# Designing a minibinder for a phasin domain-containing protein

The target is a phasin domain-containing protein from Microvirga aerophila.

Target sequence: MSPITKAREAVRQAGEQYGRRAAEIGSSLSEATVPQDTNHAHIRVVLQHIDKQAEKLIGKGMAAELVQLWTAAATQAATERMHELFPLIKASKRSVN

Starting binder sequence: SEERAAKIIKRFLSKGWSRERIEEFLRRLYPNSPLADILVDMIVAYKSVRNPREKKSLAALAWLLLEELIEERERRRRRRR

A model of the two together, with the target as the first chain:
Amino acid sequence: MSPITKAREAVRQAGEQYGRRAAEIGSSLSEATVPQDTNHAHIRVVLQHIDKQAEKLIGKGMAAELVQLWTAAATQAATERMHELFPLIKASKRSVN
Amino acid sequence: SEERAAKIIKRFLSKGWSRERIEEFLRRLYPNSPLADILVDMIVAYKSVRNPREKKSLAALAWLLLEELIEERERRRRRRR
């Protein structure tokens, strides 16, 4: 039974906020016209970015189990944030689900 | 910007700055940034953690966050022009 440590909680929180911020940056770079299903493309790009940053953390010597914790938190937070932001984009008259 | 982030992080990690001083410094450089708030928490956690493997991990993550803050500020400067 592994106790929650300060390091694990700090890593999880950093991932959560990083993923949320990455999604907000991705959303704010939206083009003037948003075609159907653009949110799936934006989610994919954001998640690819998170994976690339995870590889960078491994290369800087971050422990693999902590990188996995960070990545899971960031991925979940980014996905949740994109879904919050997507309904506003989909409300456009030019959007068809 | 990677070199700048590394230099700044080394200074924070090697100095005995209080939480309040770190917060004041980062909030002045990166106002209204949720990532800056997390970076403060990471540096504080780094100071309290004893496990070398965990400390190295926190340092790496702090480096990534600061690199992103530097890039974010540079993006804002280019837009203001």

All structures and binding outcomes described here are computed predictions, not measurements.

1. On this prediction, swapping L to A at position 64 would make binding weaker. In the parent, our best design so far, L64 sits on helix 4 against the target's Y18, Q53, L57 and W70. Alanine reaches only target K60, and binder E68 also loses target Y18. New contacts nearby apparently cannot make up for vacating a largely hydrophobic patch.

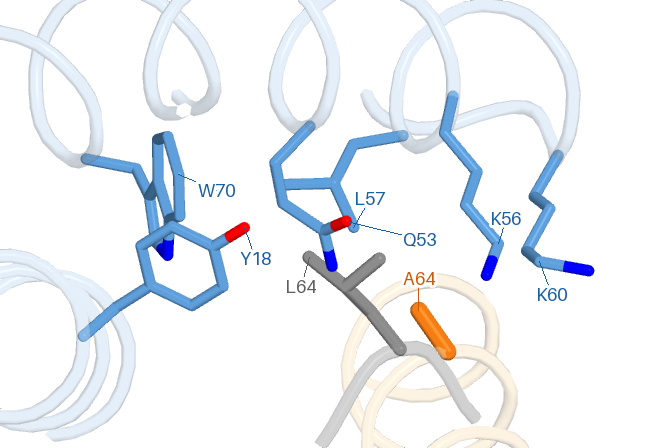
L to A at position 64 near target Y18, Q53, L57, K60 and W70, with the old side chain gray, the new one orange and target residues blue. Each close-up shows one of several predicted models, with close polar atoms joined by dashes; a bond that most other predictions lack is treated as absent in the text.

2. Swapping E to I at position 68 probably impairs binding severely, by the model's account. The glutamate, on helix 4, lies against target Y18, whereas the variant cannot be placed reliably on the target. A β-branched hydrophobe may suit this helical site poorly, but there are no new contacts to check that against.

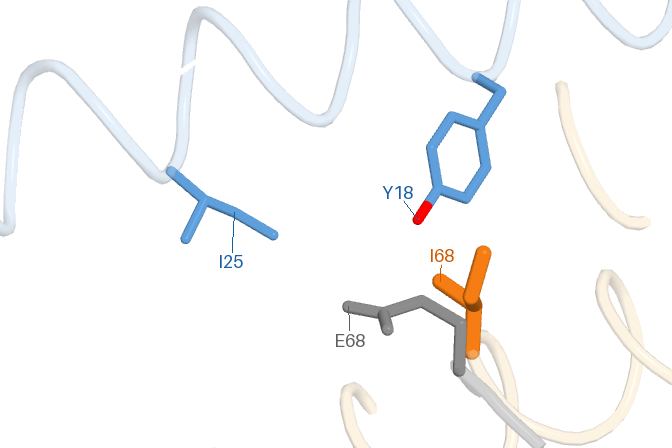
E to I at position 68, with target Y18 and I25.

3. E to I at position 2, applied to this binder, is predicted to yield a far looser binder. E2 reaches from helix 1 to form a salt bridge with target K60. Isoleucine cannot pair with a lysine, and no dependable complex emerges, which suggests that the negative charge matters here.

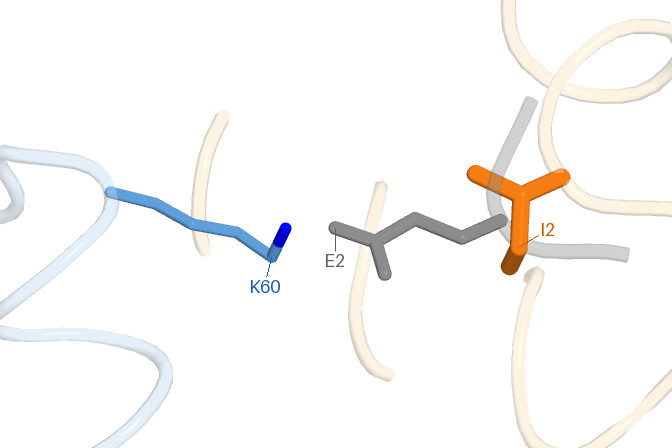
E to I at position 2, superimposed on the parent's pose beside target K60.

4. This variant combines I to V at position 38, R to Y at 53, L to F at 61 and E to P at 72. As far as predicted binding goes, the set is highly detrimental. The parent's L61 nestles among target V11, A14, L57, M62 and W70, its I38 meets target A14 and Q17, and its R53 and E72 pair with target E65 and R21. The variant has no trustworthy placement. Crowding by phenylalanine, lost salt bridges and a proline in helix 4 are all plausible causes.

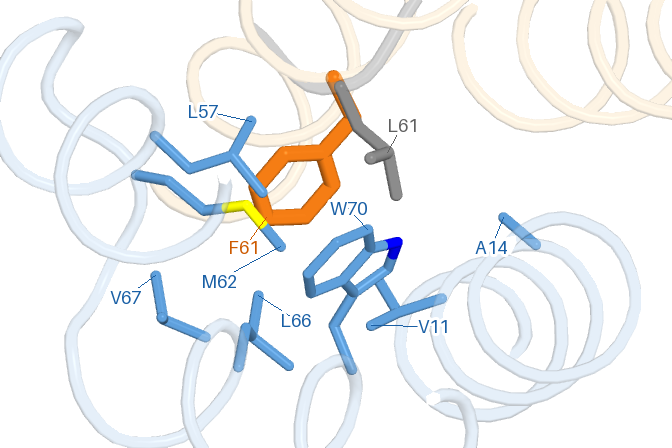
L to F at position 61, overlaid on the parent's pose among target V11, A14, L57, M62 and W70.

5. On this prediction, R to W at position 53, E to Q at 67, E to A at 72 and R to F at 75 would together make binding much weaker. The first three remove the charges that pair with target E65, K56 and R21, while binder R75 only grazes target I25. The model finds no convincing arrangement, perhaps because so much charge pairing goes at once.

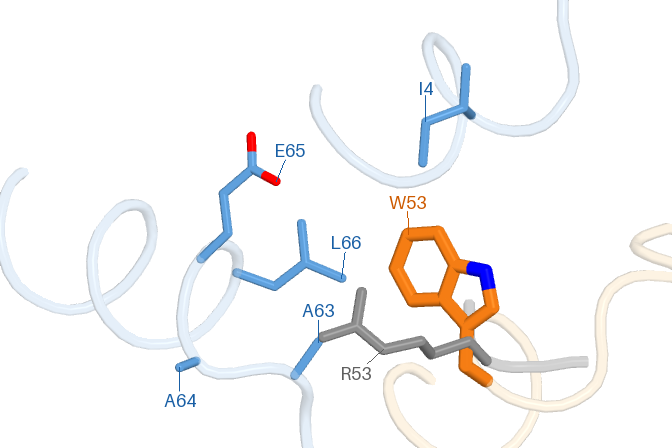
R to W at position 53, near target A63, E65 and L66.

6. In the model, E to L at position 54 probably improves binding, and by a wide margin. The glutamate on helix 4 contacts target A7; leucine keeps that contact and adds target I4. These nonpolar neighbours presumably prefer a hydrocarbon side chain to a carboxylate. Elsewhere, target K56 gains a salt bridge with binder E2 and packing from binder W63. This variant becomes the parent.

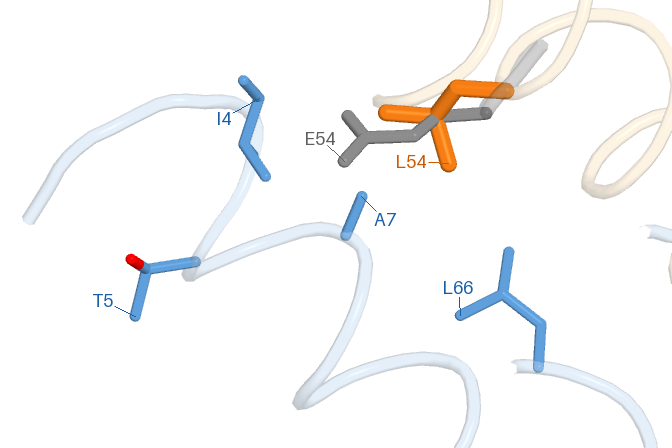
E to L at position 54, with target I4, T5, A7 and L66.

7. Applied to the new parent, S to G at position 48, L to R at 61, L to Y at 65 and E to K at 67 are expected to yield a far looser binder. The parent's S48 and L65 only skim the target. With no reliable complex to inspect, I suspect the charges: arginine would enter the hydrophobic site around target L57 and W70, and lysine would face target K56, formerly a salt-bridge partner.

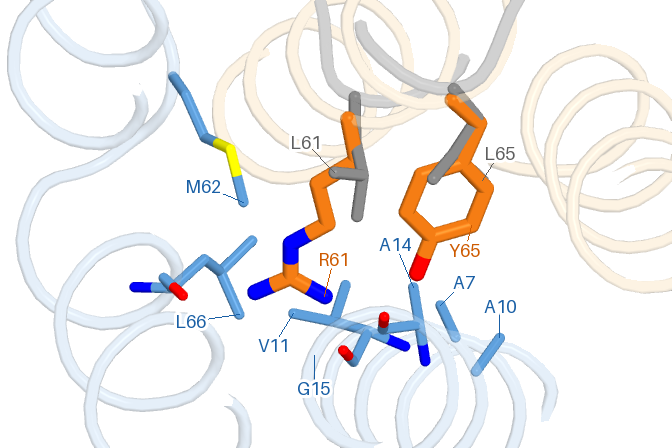
L to R at position 61 and L to Y at 65, laid over the parent's pose near target V11, A14 and M62.

8. As far as modelled binding goes, E to W at position 72 is detrimental. Tryptophan lies against target R21 and I25 but gives up the salt bridge to R21. Binder E2 also switches from target K56 to K60, and binder W63 leaves that K56. The added packing seems not to repay these losses.

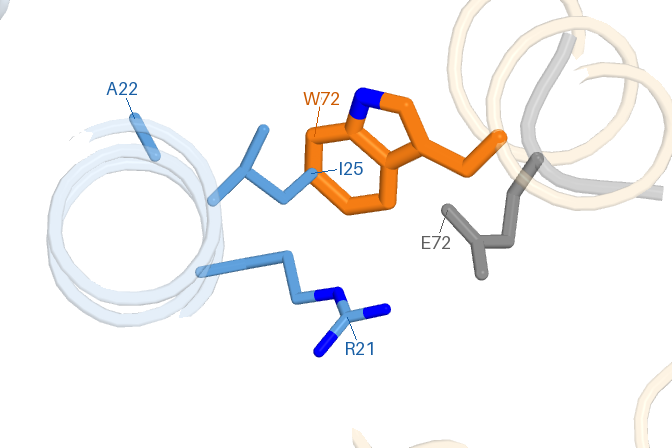
E to W at position 72, with target R21, A22 and I25.

9. On this prediction, L to S at position 58, A to D at 60, L to M at 61 and L to I at 64 would make binding far weaker. In the parent, L58 meets target A7, A60 meets target K60, and L61 and L64 share target L57 and W70. The variant's position on the target is unresolved. Adding polarity while reshaping this nonpolar face of helix 4 may spoil the fit.

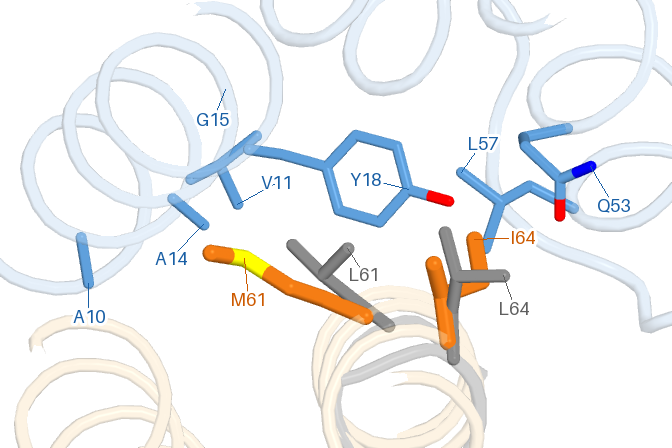
L to M at position 61 and L to I at 64, superimposed on the parent's pose near target V11, A14, Y18 and L57.

10. Together, R to N at position 53, L to I at 65, E to G at 67 and E to W at 72 probably make little difference to computed binding, so the parent stays. The salt bridges these positions made to target E65, K56 and R21 go, and binder I65 only brushes target A14. Binder W72 rests on target R21 and I25, and binder L35 picks up target Y18. Those bridges therefore look dispensable in this combination, though the contacts do not explain why W72 is tolerated here and costly alone.

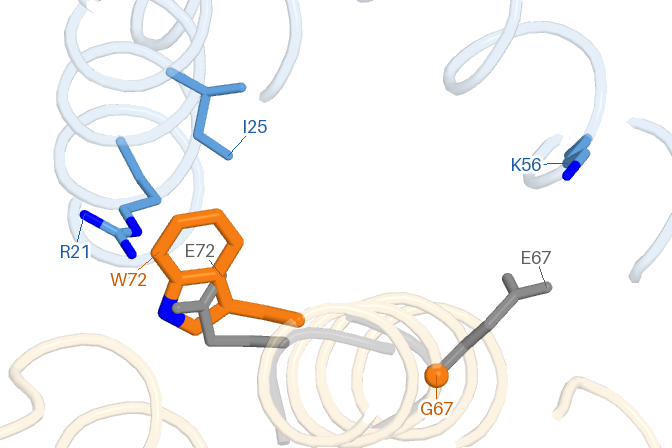
E to W at position 72 and E to G at 67, with target R21, I25 and K56.

11. L to I at position 35, I to H at 38, R to I at 53 and K to L at 56 yield a much looser binder in the prediction. The parent's L35 and I38, on helix 3, both meet target Q17, while its R53 and K56 engage the target's G61 to E65 stretch. Both patches change and no credible pose results, so no single swap can be blamed.

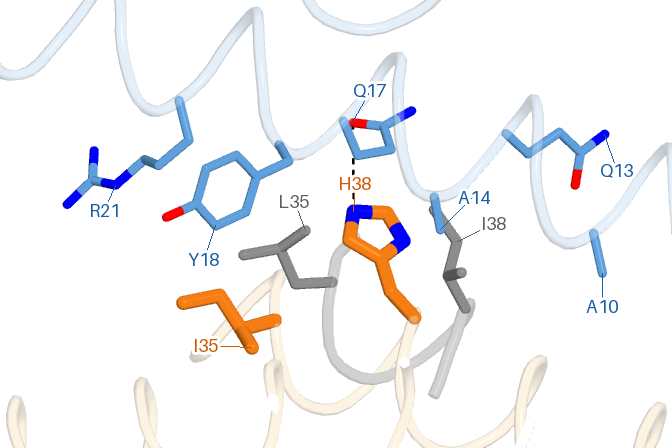
I to H at position 38 and L to I at 35, near target Q13, A14, Q17 and Y18.

12. For predicted binding, combining M to P at position 42, L to I at 61, L to F at 65 and E to D at 67 is strongly detrimental. Binder position 42 loses target A10, position 61 loses target L57, and the shorter aspartate scarcely reaches target K56, although phenylalanine settles on target A14 and Y18. Binder L35 and I38 also shed contacts, as one might expect if proline distorts helix 3.

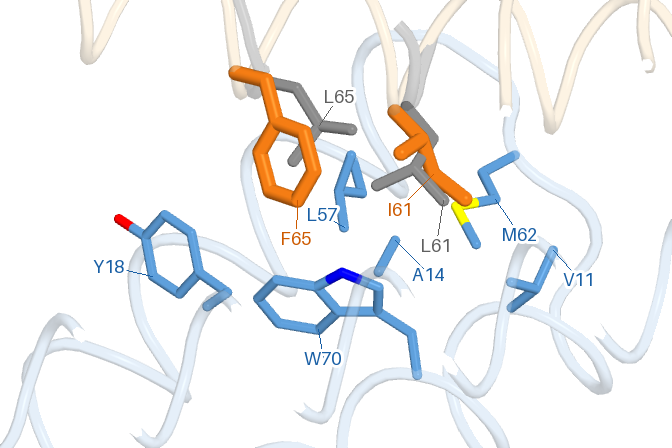
L to I at position 61 and L to F at 65, among target V11, A14, Y18, L57 and W70.

13. On this prediction, I to Q at position 38 would make binding stronger, and the swap is carried forward. Glutamine keeps target A14 and Q17 but drops Q13. Binder L61 loses target A14, and binder R75 no longer sits close to the like-charged target R21. A flexible polar side chain may suit the neighbourhood of target Q17, but the contacts offer no clear explanation.

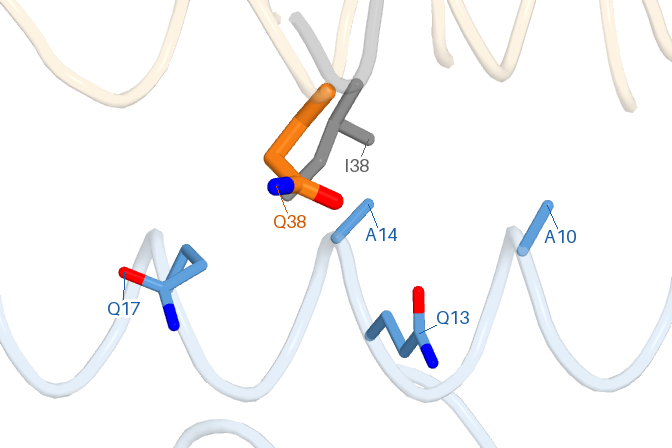
I to Q at position 38, with target A10, Q13, A14 and Q17.

14. L to Y at position 35 probably impairs binding greatly, according to the model. Leucine lies against target Q17, whereas tyrosine contacts target Y18 and R21 instead. Binder E68 gains a hydrogen bond to target Y18, and binder W63 loses target K56. The ring may be too bulky here, though these changes hardly account for so large a drop.

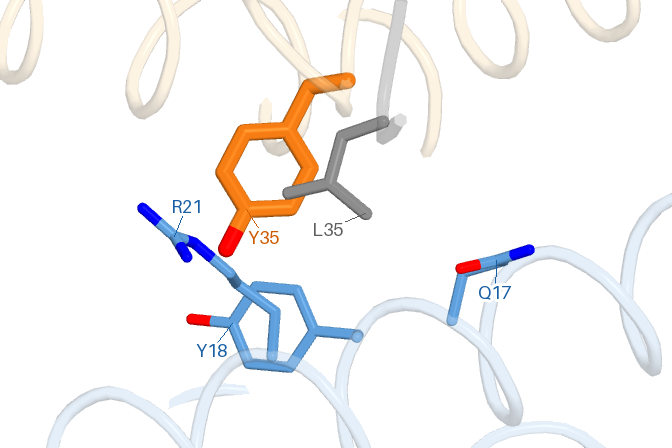
L to Y at position 35, with target Q17, Y18 and R21.

15. W to D at position 63, applied to the parent, is predicted to yield a looser binder. Tryptophan spans target K56 and K60 from helix 4, while aspartate keeps only K60 and forms a salt bridge with it. That pairing may be worth less than the cost of desolvating an aspartate or placing it within a helix.

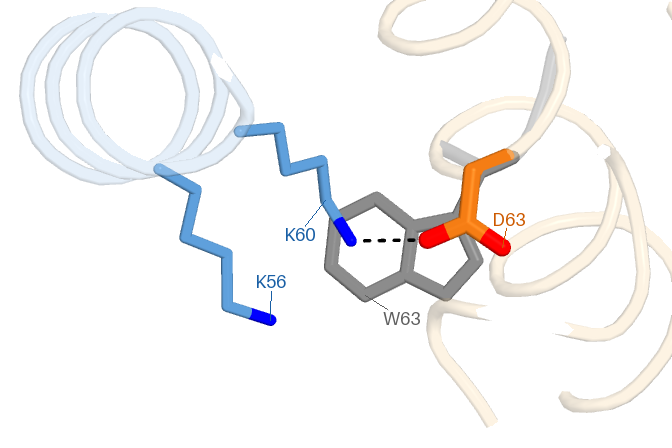
W to D at position 63, beside target K56 and K60.

16. Next come F to L at position 12, R to G at 27, W to A at 63 and R to A at 79. As far as predicted binding goes, the set is beneficial, and it becomes the parent. None of the new residues touches the target consistently, so tryptophan's packing on target K56 and K60 appears expendable. Binder L65 now rests on target A14, while binder R75 returns close to target R21. Alanine's preference for helices could explain the contrast with aspartate, but no swap is isolated and the contacts leave the gain largely unexplained.

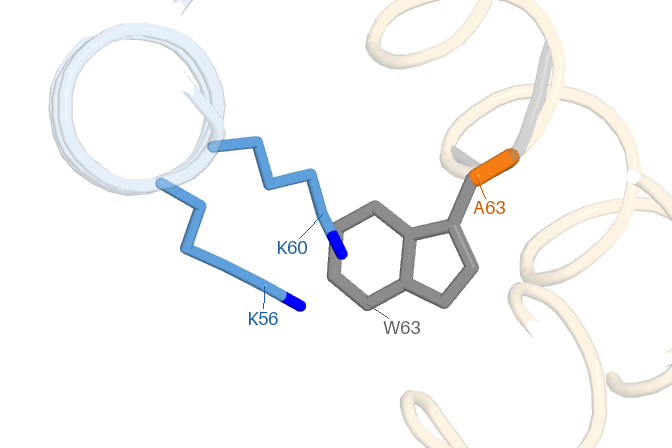
W to A at position 63, beside target K56 and K60.

17. On this prediction, E to D at position 2 would leave binding about the same, so the parent is kept. Glutamate lies along target K56 and pairs with target K60; aspartate pairs with K56 instead. Set beside the isoleucine variant, this suggests that charge matters more here than reach.

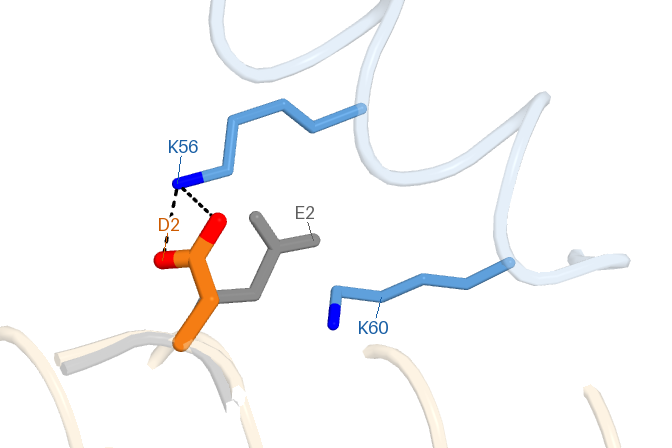
E to D at position 2, with target K56 and K60.

18. L to Q at position 35 probably impairs modelled binding. In this parent, leucine contacts target Q17 and Y18, but glutamine holds only Q17. Binder L64 loses target W70, and target A14 trades binder L65 for L61. Since tyrosine also fares poorly, a medium-sized aliphatic residue seems to fit best among those tried alone.

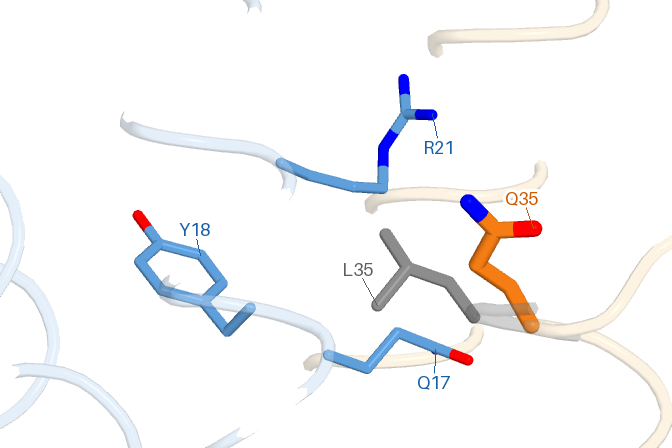
L to Q at position 35, with target Q17, Y18 and R21.

The best design overall is variant 16, which has a confidently modelled interface and is predicted to bind far better than the start. It carries F to L at position 12, R to G at 27, I to Q at 38, E to L at 54, W to A at 63 and R to A at 79.

Final binder sequence: SEERAAKIIKRLLSKGWSRERIEEFLGRLYPNSPLADQLVDMIVAYKSVRNPRLKKSLAALAALLLEELIEERERRRRARR

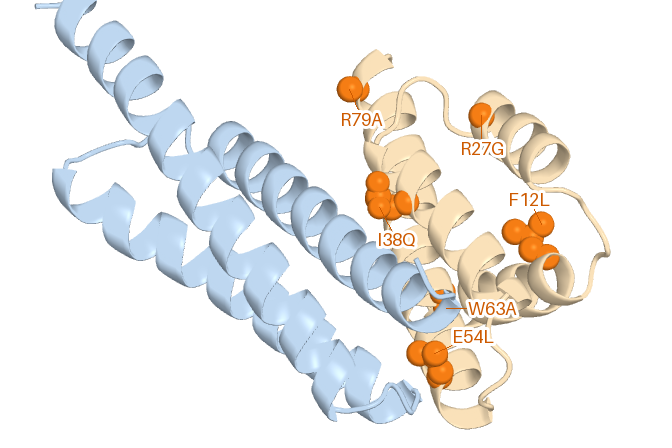
The final complex, with the target pale blue, the binder pale orange and side chains that differ from the start as orange spheres.

For this target, the predictions favor a nonpolar face on binder helix 4, with L61 and L64 covering the patch formed by target V11, L57, M62 and W70. They strongly favor leucine over glutamate at binder position 54, near target I4 and A7, although those contacts are not evident for L54 in the final model. On helix 3, they favor leucine at 35 and glutamine at 38, which in the final complex hydrogen-bonds to the backbone of target A14.

Around this core, the predictions favor an acid at binder position 2, facing target K56 and K60, and glutamate at 68, against target Y18. The salt bridges from binder E67 and E72 to target K56 and R21 seem worth keeping, though one combination does as well without them. As single swaps, the models disfavor alanine at 64, isoleucine at 2 or 68, tyrosine or glutamine at 35, aspartate at 63 and tryptophan at 72. On the less direct evidence of combined swaps, they also argue against prolines in the contacting helices and against charging or reshaping the leucine core.